A binder for this site on a bacterial ribosome-associated protein has to satisfy several kinds of chemistry in a small space. Lysines and glutamates lie close to an exposed phenylalanine and to a glycine-rich stretch that offers mostly backbone. Covering such a surface displaces water, so the polar groups that become buried need new partners.

Target sequence: MPPRSPIPQPVIVRAVPIELCQFLKFGGLTGTGGEAKQVISQGLVTLNGTVETQKRKKLLAGDQVTYDGKTLVVALA

Starting antibody Fv: VH: QVQLVQSGAEVKKPGASVKVSCKGSGYTSTDSYIHWVRQAPGQRLEWIGEILPEVSVTKYNQKFKGRVTLTVDISASTAYMELSSLRSEDTAVYYCAREDDDTSIDIWGQGTLVTVSS VL: DVVMTQSPLSLPVTPGEPASISCRSSQSLLLSDGNSSLNWYLQKPGQSPQLLIYGGSNRFSGVPDRFSGSGSGTDFTLKISRVEAEDVGVYYCMQYRNGTFTFGQGTKVEIK

Modelled complex:
């Protein structure tokens, strides 16, 4: 049974590191930064397959972020 | 308190470029996206794009992709929007605005009229 | 893309009477925190927009309590319980779901 987004969707950023909460909002997985921080702290977000609760976790190119059945990957332009 | 003050009105010919500035206080916040929105005469507000200043991460409305560039000078607390290959349809008031974590876009600059005429 | 539709587009009002403006989205605007990704703005003549309501129903700081927002999902309403002369202008709804931002057509409120 595949998840709703089995193929990670690249999200192009011009620089890394980018914070996990910034990436959730920038990539459209949340509508606000406040929502992003809340869902991260609640343990609803995984980074590279592992639950991540640090709201400002620094992300690098290739990192995969999953929330609500969608997976995004940080892609450096 | 956050205030956004924009550069003055511009008159341009078709095919030229325009660069509008937006100076704010509190620009060093990593959570404060700066947005650009325009309003052509008698038309609705139209989102152009956003930039997160510290890392210069940008996203653009697909309508403007390839013609708009958003930048920031953190030391001057100033964001810029450059729109190239201007057309008469680009005549509008251009606003910068701040995004807040809880309210989304909440504080707006005073607007900059850009007139494109032949 | 999320399409935002306002009605009415023109709303002549008598001071002291209530007014109601509708906004409908083509997609649900509900966020995971229980708020809706919808704001209301007033653009007074010759001014930049000002935030009135955020998250579907929360009044922004300094906004008079005669303004209220309600609704969720796809259907939203801005109400003014007693219209004052200073309330004239164009009211816009804006969605911010999924990292895009779109405005409704605007509702022009003017004294009749």

Binder residues carry the prefix H: for the heavy chain or L: for the light chain, target residues have no prefix, and numbering is sequential along each chain. All structures here are computed, and every statement about binding is a prediction drawn from a modelled interface, with nothing measured.

The first mutant is H:Lys59→Tyr + H:Asp101→Leu + L:Asp33→Asn. In the starting design, H:Lys59 lies against Phe26 and hydrogen-bonds to its backbone, while L:Asp33 only grazes Gln38. H:Asp101 forms a salt bridge with Lys37, rests on Gly33 and uses its backbone to hydrogen-bond with Thr32 and Gly34. The combination is predicted to weaken binding greatly, and the starting design is kept. No reliable pose emerges. Losing the salt bridge is a plausible cause, but this mutant cannot separate the three mutations.

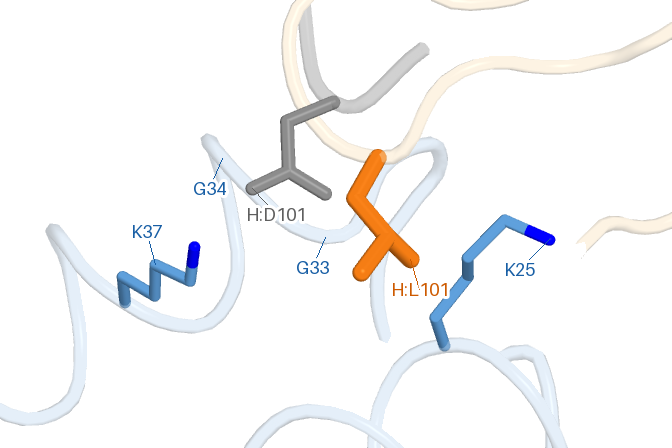
H:Asp101→Leu near Lys25, Gly33, Gly34 and Lys37, with the old side chain in gray, the new one in orange and target residues in blue. Dashes in these pictures mark polar contacts in a single prediction; the text goes by what most predictions agree on, which may be fewer bonds.

H:Val57→Tyr replaces a small side chain that touches the hydrophobic patch of Val13, Ile18 and Phe26. This is predicted to impair binding, so valine stays. The mutant cannot be placed on the target with confidence; perhaps the tyrosine ring is too bulky or its hydroxyl too polar for the patch.

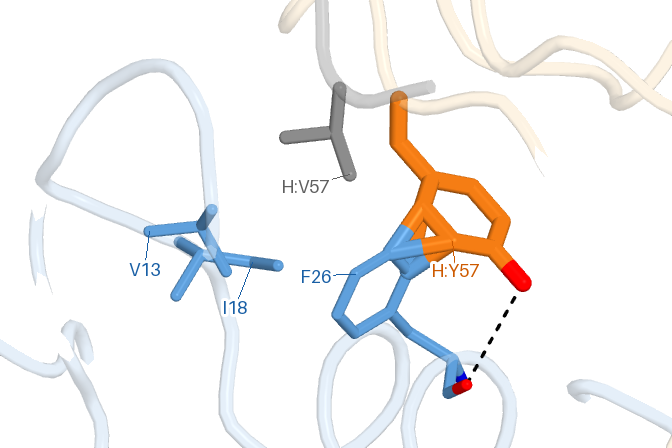
H:Val57→Tyr beside Val13, Ile18 and Phe26.

Next, H:Asp101→Leu alone changes the residue that pairs with Lys37 and runs along Thr32 to Gly34. It is predicted to weaken binding sharply and is dropped. There is no dependable pose to inspect, but this mutation evidently suffices for a large loss. Leucine is similar to aspartate in shape, which points to the missing carboxylate as the likely reason.

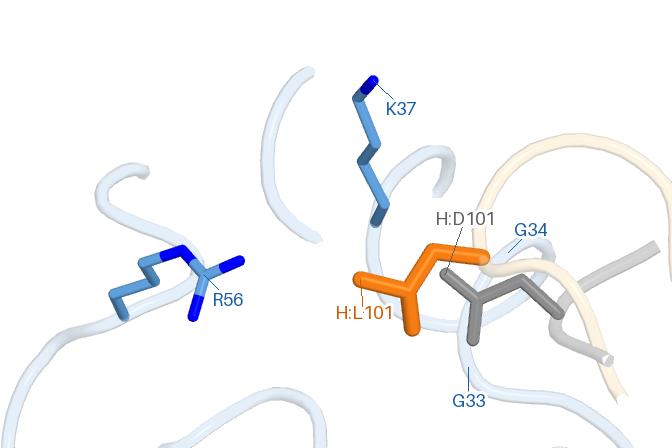
H:Asp101→Leu with Gly33, Gly34, Lys37 and Arg56.

In H:Thr30→Ile + H:Asp101→Val + L:Gly56→Asn, the partner of Lys37 changes along with two residues that have no lasting contact with the target. The set is predicted to be very harmful and is discarded. Its pose is uncertain. Valine, like leucine, cannot pair with a lysine, making it the leading suspect, although the other mutations may contribute.

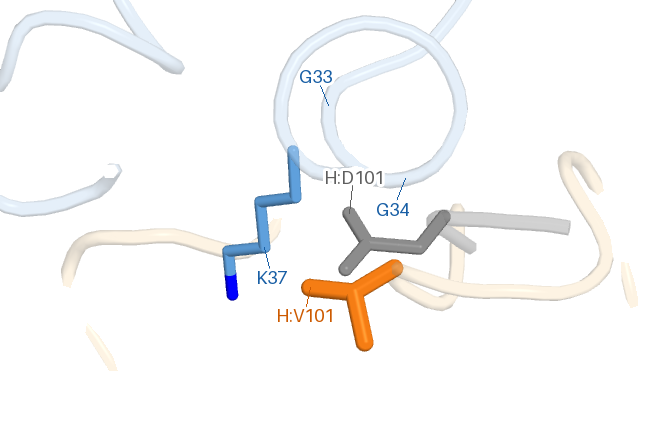
H:Asp101→Val next to Gly33, Gly34 and Lys37.

H:Lys59→Glu + H:Asp101→Ile + L:Asp33→Gly revisits the residues facing Phe26, Lys37 and Gln38, respectively. It is predicted to impair binding severely, leaving the starting design as the best design so far. Again the model settles on no trustworthy pose. The result fits a need for aspartate opposite Lys37, though the charge reversal at H:59 could add its own cost.

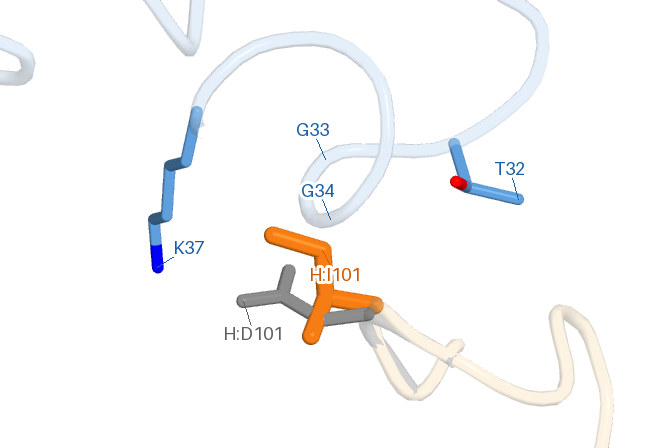
H:Asp101→Ile, laid onto the earlier design's pose, with Thr32, Gly33, Gly34 and Lys37.

L:Tyr96→His alters a ring in the third light-chain binding loop that rests on Gly31 and Thr32. The mutation is predicted to improve binding, and this becomes the best design so far. Histidine keeps the contact with Thr32, and the pose shifts. H:Glu99 now touches Thr32 and hydrogen-bonds to the backbone of Gly33, while H:Asp101 moves its packing from Gly33 to Gly34. Hydrogen bonds from H:Tyr33 to Gln22 and from H:Asp101 to Thr32 are lost. The smaller ring probably lets the glycine-rich stretch settle more favorably between the two chains.

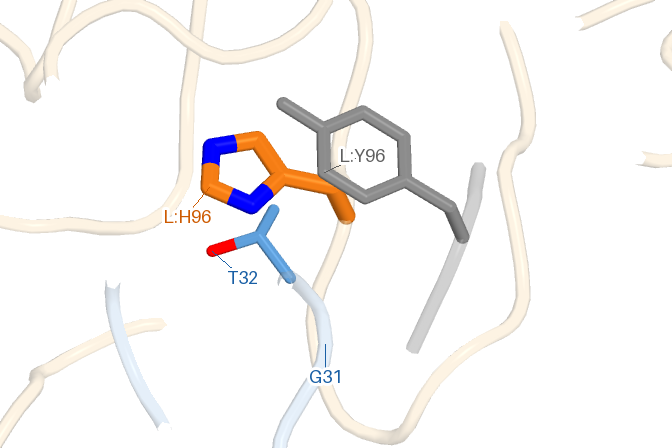
L:Tyr96→His beside Gly31 and Thr32.

On this new background, H:Tyr33→Gln replaces a ring lying against Lys25. It is predicted to weaken binding and is not kept. Glutamine touches Phe26 instead, suggesting that the cover a broad ring gives the lysine is worth more than this new contact.

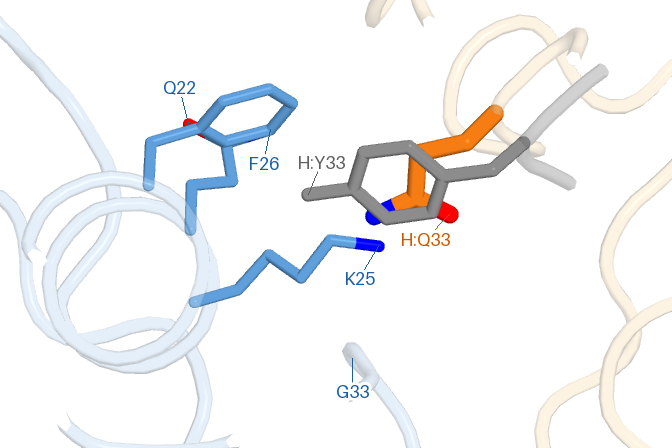
H:Tyr33→Gln among Gln22, Lys25, Phe26 and Gly33.

H:Tyr33→His puts a different ring in place of the same neighbor of Lys25. This is predicted to be harmful, so tyrosine remains. Histidine still lies against Lys25, and the contacts alone do not explain the loss. Both replacements are smaller than tyrosine, so the extent of the aromatic surface may matter.

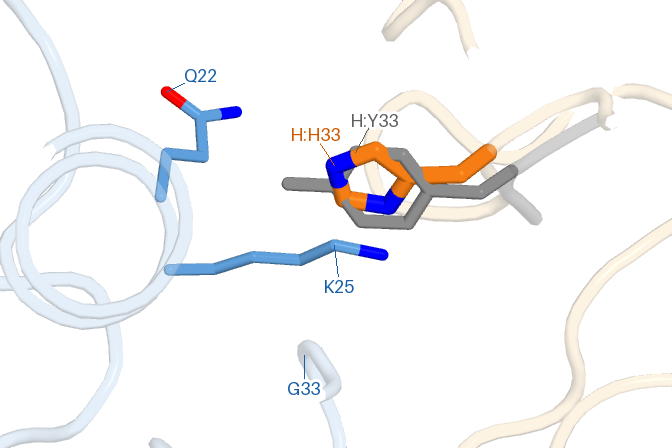
H:Tyr33→His with Gln22, Lys25 and Gly33.

L:Asp33→Ile changes a residue that, in the current pose, touches Gln38 and hydrogen-bonds to it. The swap is predicted to be harmless but brings no clear gain, and it is not carried forward. Isoleucine lies against Gln38 and Gln42, and a close approach between the like charges of H:Glu54 and Glu19 disappears. These changes may roughly offset the lost hydrogen bond.

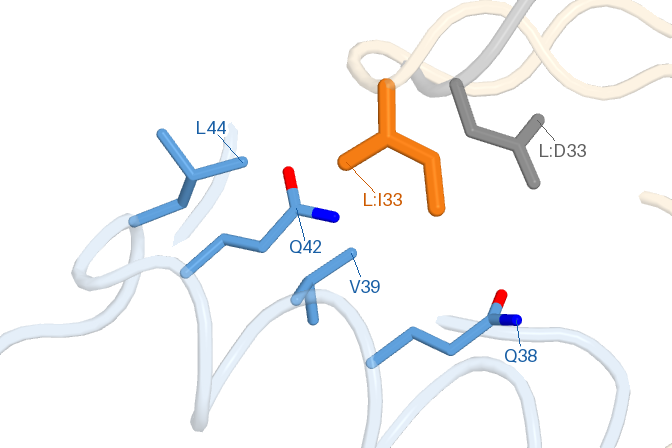
L:Asp33→Ile near Gln38, Val39, Gln42 and Leu44.

The next mutant is H:Val57→Leu + L:Asp33→Gln + L:Asn98→Tyr. Beforehand, H:Val57 touches Phe26, L:Asp33 bonds to Gln38, and L:Asn98 skims the loop from Gly28 to Gly31. Together the mutations are predicted to strengthen binding greatly, and all three enter the best design so far. H:Leu57 stays on Phe26, L:Gln33 has no persistent contact, and L:Tyr98 only brushes the loop. The new contacts appear elsewhere: L:Leu31 reaches Val39, L:Ser37 hydrogen-bonds to Glu35, and L:Arg97 hydrogen-bonds to the backbone of Leu29. The light chain seems to seat better, but no single mutation can be credited.

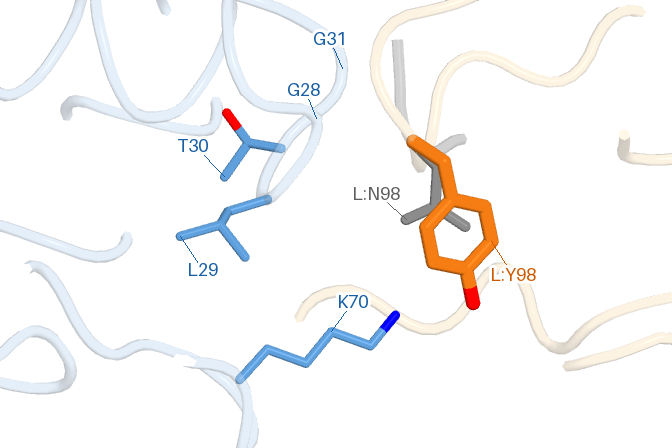
L:Asn98→Tyr with Gly28, Leu29, Thr30, Gly31 and Lys70.

L:His96→Tyr restores the original ring where histidine now touches Thr32, hydrogen-bonds to Glu35 and shares a backbone hydrogen bond with Gly31. The reversal is predicted to impair binding severely, so histidine is retained. Tyrosine rests on Gly31 and Thr32 but makes neither bond. The pose shifts, and although the heavy chain gains some packing, H:Glu99 leaves Thr32 and H:Lys59 loses a bond to the backbone of Lys25. Histidine is thus favored in both backgrounds, probably for its compact size, with the bond to Glu35 an added benefit here.

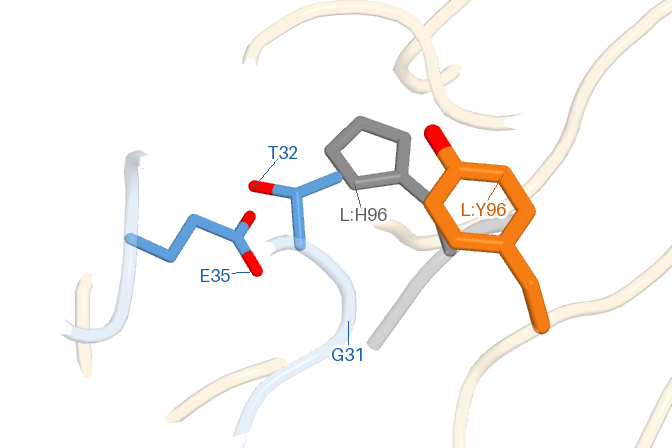
L:His96→Tyr next to Gly31, Thr32 and Glu35.

H:Leu52→Tyr + H:Leu57→Gln + L:Arg97→Trp involves both chains. H:Leu52 touches Gln22 and H:Leu57 touches Phe26, while L:Arg97 forms a salt bridge with Asp68 and hydrogen-bonds to the backbones of Leu29 and Gly31. This mutant is predicted to be very harmful and is set aside. H:Tyr52 bonds to Gln22, H:Gln57 bonds to the backbones of Ile12 and Arg14, and both touch Phe26, but L:Trp97 makes no stable contact. Losing the arginine's interactions probably accounts for part of the drop, though that mutation is not isolated.

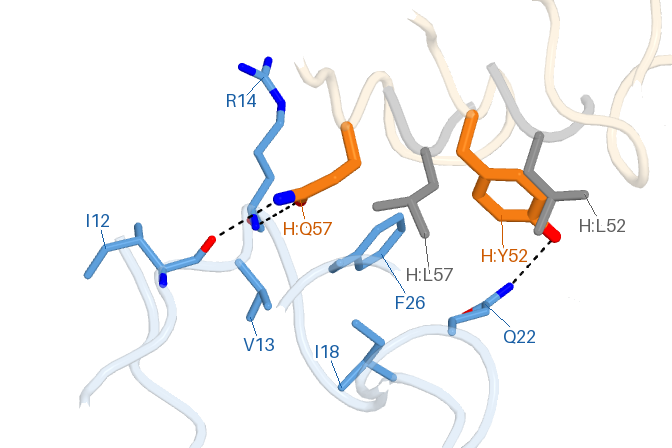
H:Leu57→Gln and H:Leu52→Tyr with Ile12, Val13, Arg14, Ile18, Gln22 and Phe26.

L:Tyr98→Asn reverts a residue that lightly brushes Gly28, Thr30 and Gly31. It is predicted to leave binding about unchanged, and the best design so far keeps tyrosine. Asparagine brushes the same residues. H:Glu54 gains a hydrogen bond to Gln22, while L:Leu31 leaves Val39 and both L:Ser37 and L:His96 lose their bonds to Glu35. Those contacts therefore seem dispensable or easily offset, and the triple mutant's gain more likely comes from H:Leu57, L:Gln33 or both.

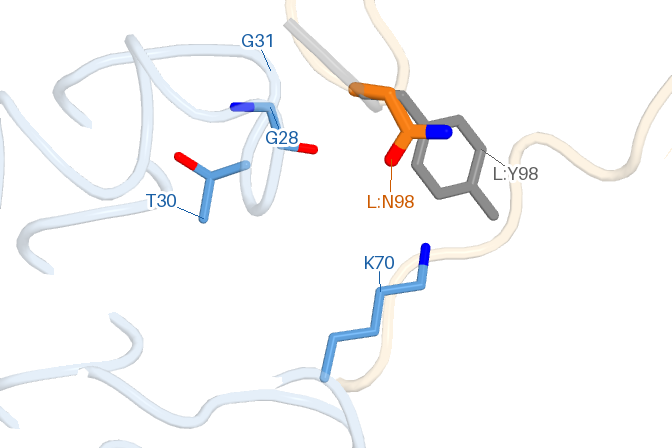
L:Tyr98→Asn near Gly28, Thr30, Gly31 and Lys70.

H:Val55→Gln lengthens a side chain that only just reaches Gln22. The mutation is predicted to weaken binding and is rejected. Glutamine does form a hydrogen bond to Gln22, so the contacts do not account for the result. One possibility is that an exposed bond fails to repay the cost of displacing water and ordering a flexible side chain.

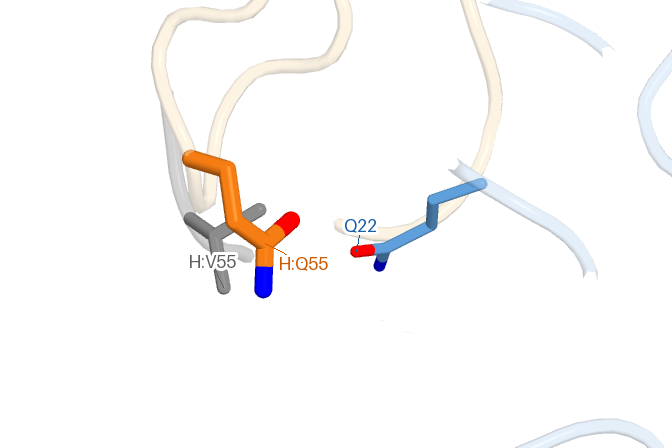
H:Val55→Gln beside Gln22.

H:Leu57→Val + L:Ser32→Asn + L:Tyr98→Trp changes the leucine on Phe26, a serine hydrogen-bonded to Gln38 and the tyrosine at the edge of the glycine-rich loop. The combination is predicted to impair binding, and none of it is kept. H:Val57 still touches Phe26, L:Asn32 lies against Tyr67 without the bond to Gln38, and L:Trp98 merely grazes Gly28, Gly31 and Lys70. The lost bond and the shorter side chain on Phe26 are both plausible causes.

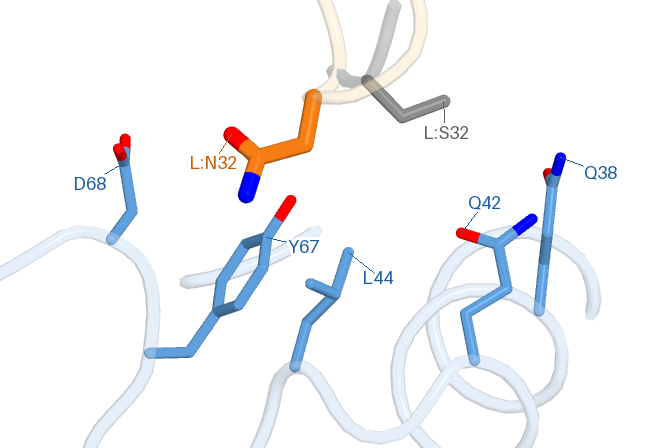
L:Ser32→Asn among Gln38, Gln42, Leu44, Tyr67 and Asp68.

H:Leu57→Gln now changes this neighbor of Phe26 on its own. It is predicted to be harmful, so leucine stays. Glutamine touches Val13 and Phe26 and hydrogen-bonds to the backbone of Arg14. Despite these extra contacts, placing an amide against a hydrophobic patch probably costs more than it returns. Taken with the tyrosine result, this suggests a preference for a modestly sized aliphatic side chain.

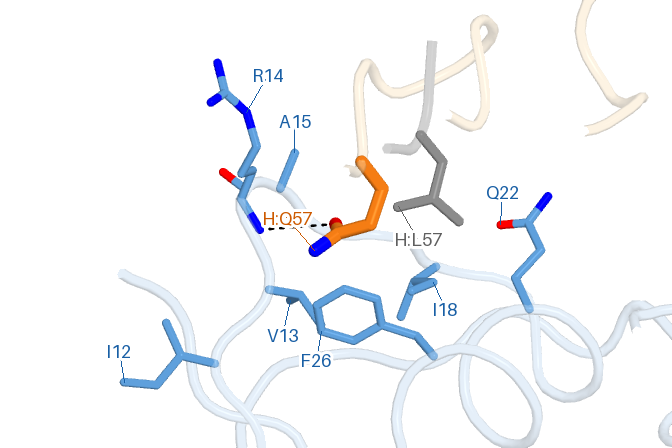
H:Leu57→Gln with nearby residues including Val13, Arg14, Ile18 and Phe26.

L:Phe101→Ser replaces a ring that rests against Thr32. This is predicted to weaken binding, and phenylalanine is retained. Serine has no lasting contact with the target, and L:Leu31 also loses touch with Val39. The ring likely fills space beside Thr32 and may help support the neighboring loops.

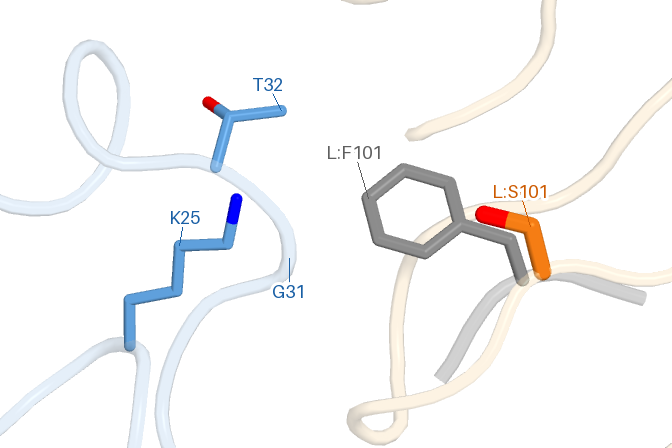
L:Phe101→Ser near Lys25, Gly31 and Thr32.

The best design overall carries H:Val57→Leu + L:Asp33→Gln + L:Tyr96→His + L:Asn98→Tyr. It is predicted to bind far better than the starting design, and its interface is modelled with confidence.

Final sequence: VH: QVQLVQSGAEVKKPGASVKVSCKGSGYTSTDSYIHWVRQAPGQRLEWIGEILPEVSLTKYNQKFKGRVTLTVDISASTAYMELSSLRSEDTAVYYCAREDDDTSIDIWGQGTLVTVSS VL: DVVMTQSPLSLPVTPGEPASISCRSSQSLLLSQGNSSLNWYLQKPGQSPQLLIYGGSNRFSGVPDRFSGSGSGTDFTLKISRVEAEDVGVYYCMQHRYGTFTFGQGTKVEIK

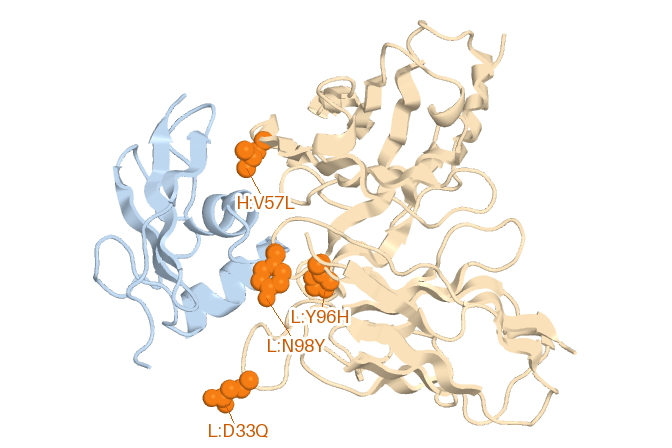
The whole final complex, with the target in pale blue, the binder in pale orange and the side chains that differ from the start as orange spheres.

For this target, the predictions favor a binder that fits closely around the glycine-rich stretch and pairs with the charges on either side. The clearest preferences are for aspartate at H:101, facing Lys37 and Gly34, and for a compact histidine at L:96, against Gly31 and Thr32. Single mutations also support large aromatic rings at H:33, on Lys25, and at L:101, on Thr32, along with an aliphatic residue such as leucine at H:57, on Phe26.

Other features rest on less direct evidence. L:Arg97 pairing with Asp68, H:Lys59 bonding to the backbones of Lys25 and Phe26, and L:Ser32 bonding to Gln38 all look worth keeping, but each is changed only in combination. The salt bridges from H:Glu50 and H:Glu99 to Lys25, and from H:Glu54 to Arg56, appear in the model but are untested. L:33 and L:98 each tolerate at least one very different side chain.

The predictions disfavor hydrophobic replacements at H:101, tyrosine at L:96 or H:57, and smaller side chains at H:33 or L:101. They also disfavor glutamine at H:55 or H:57, where trading a nonpolar side chain for an extra hydrogen bond is predicted to weaken binding.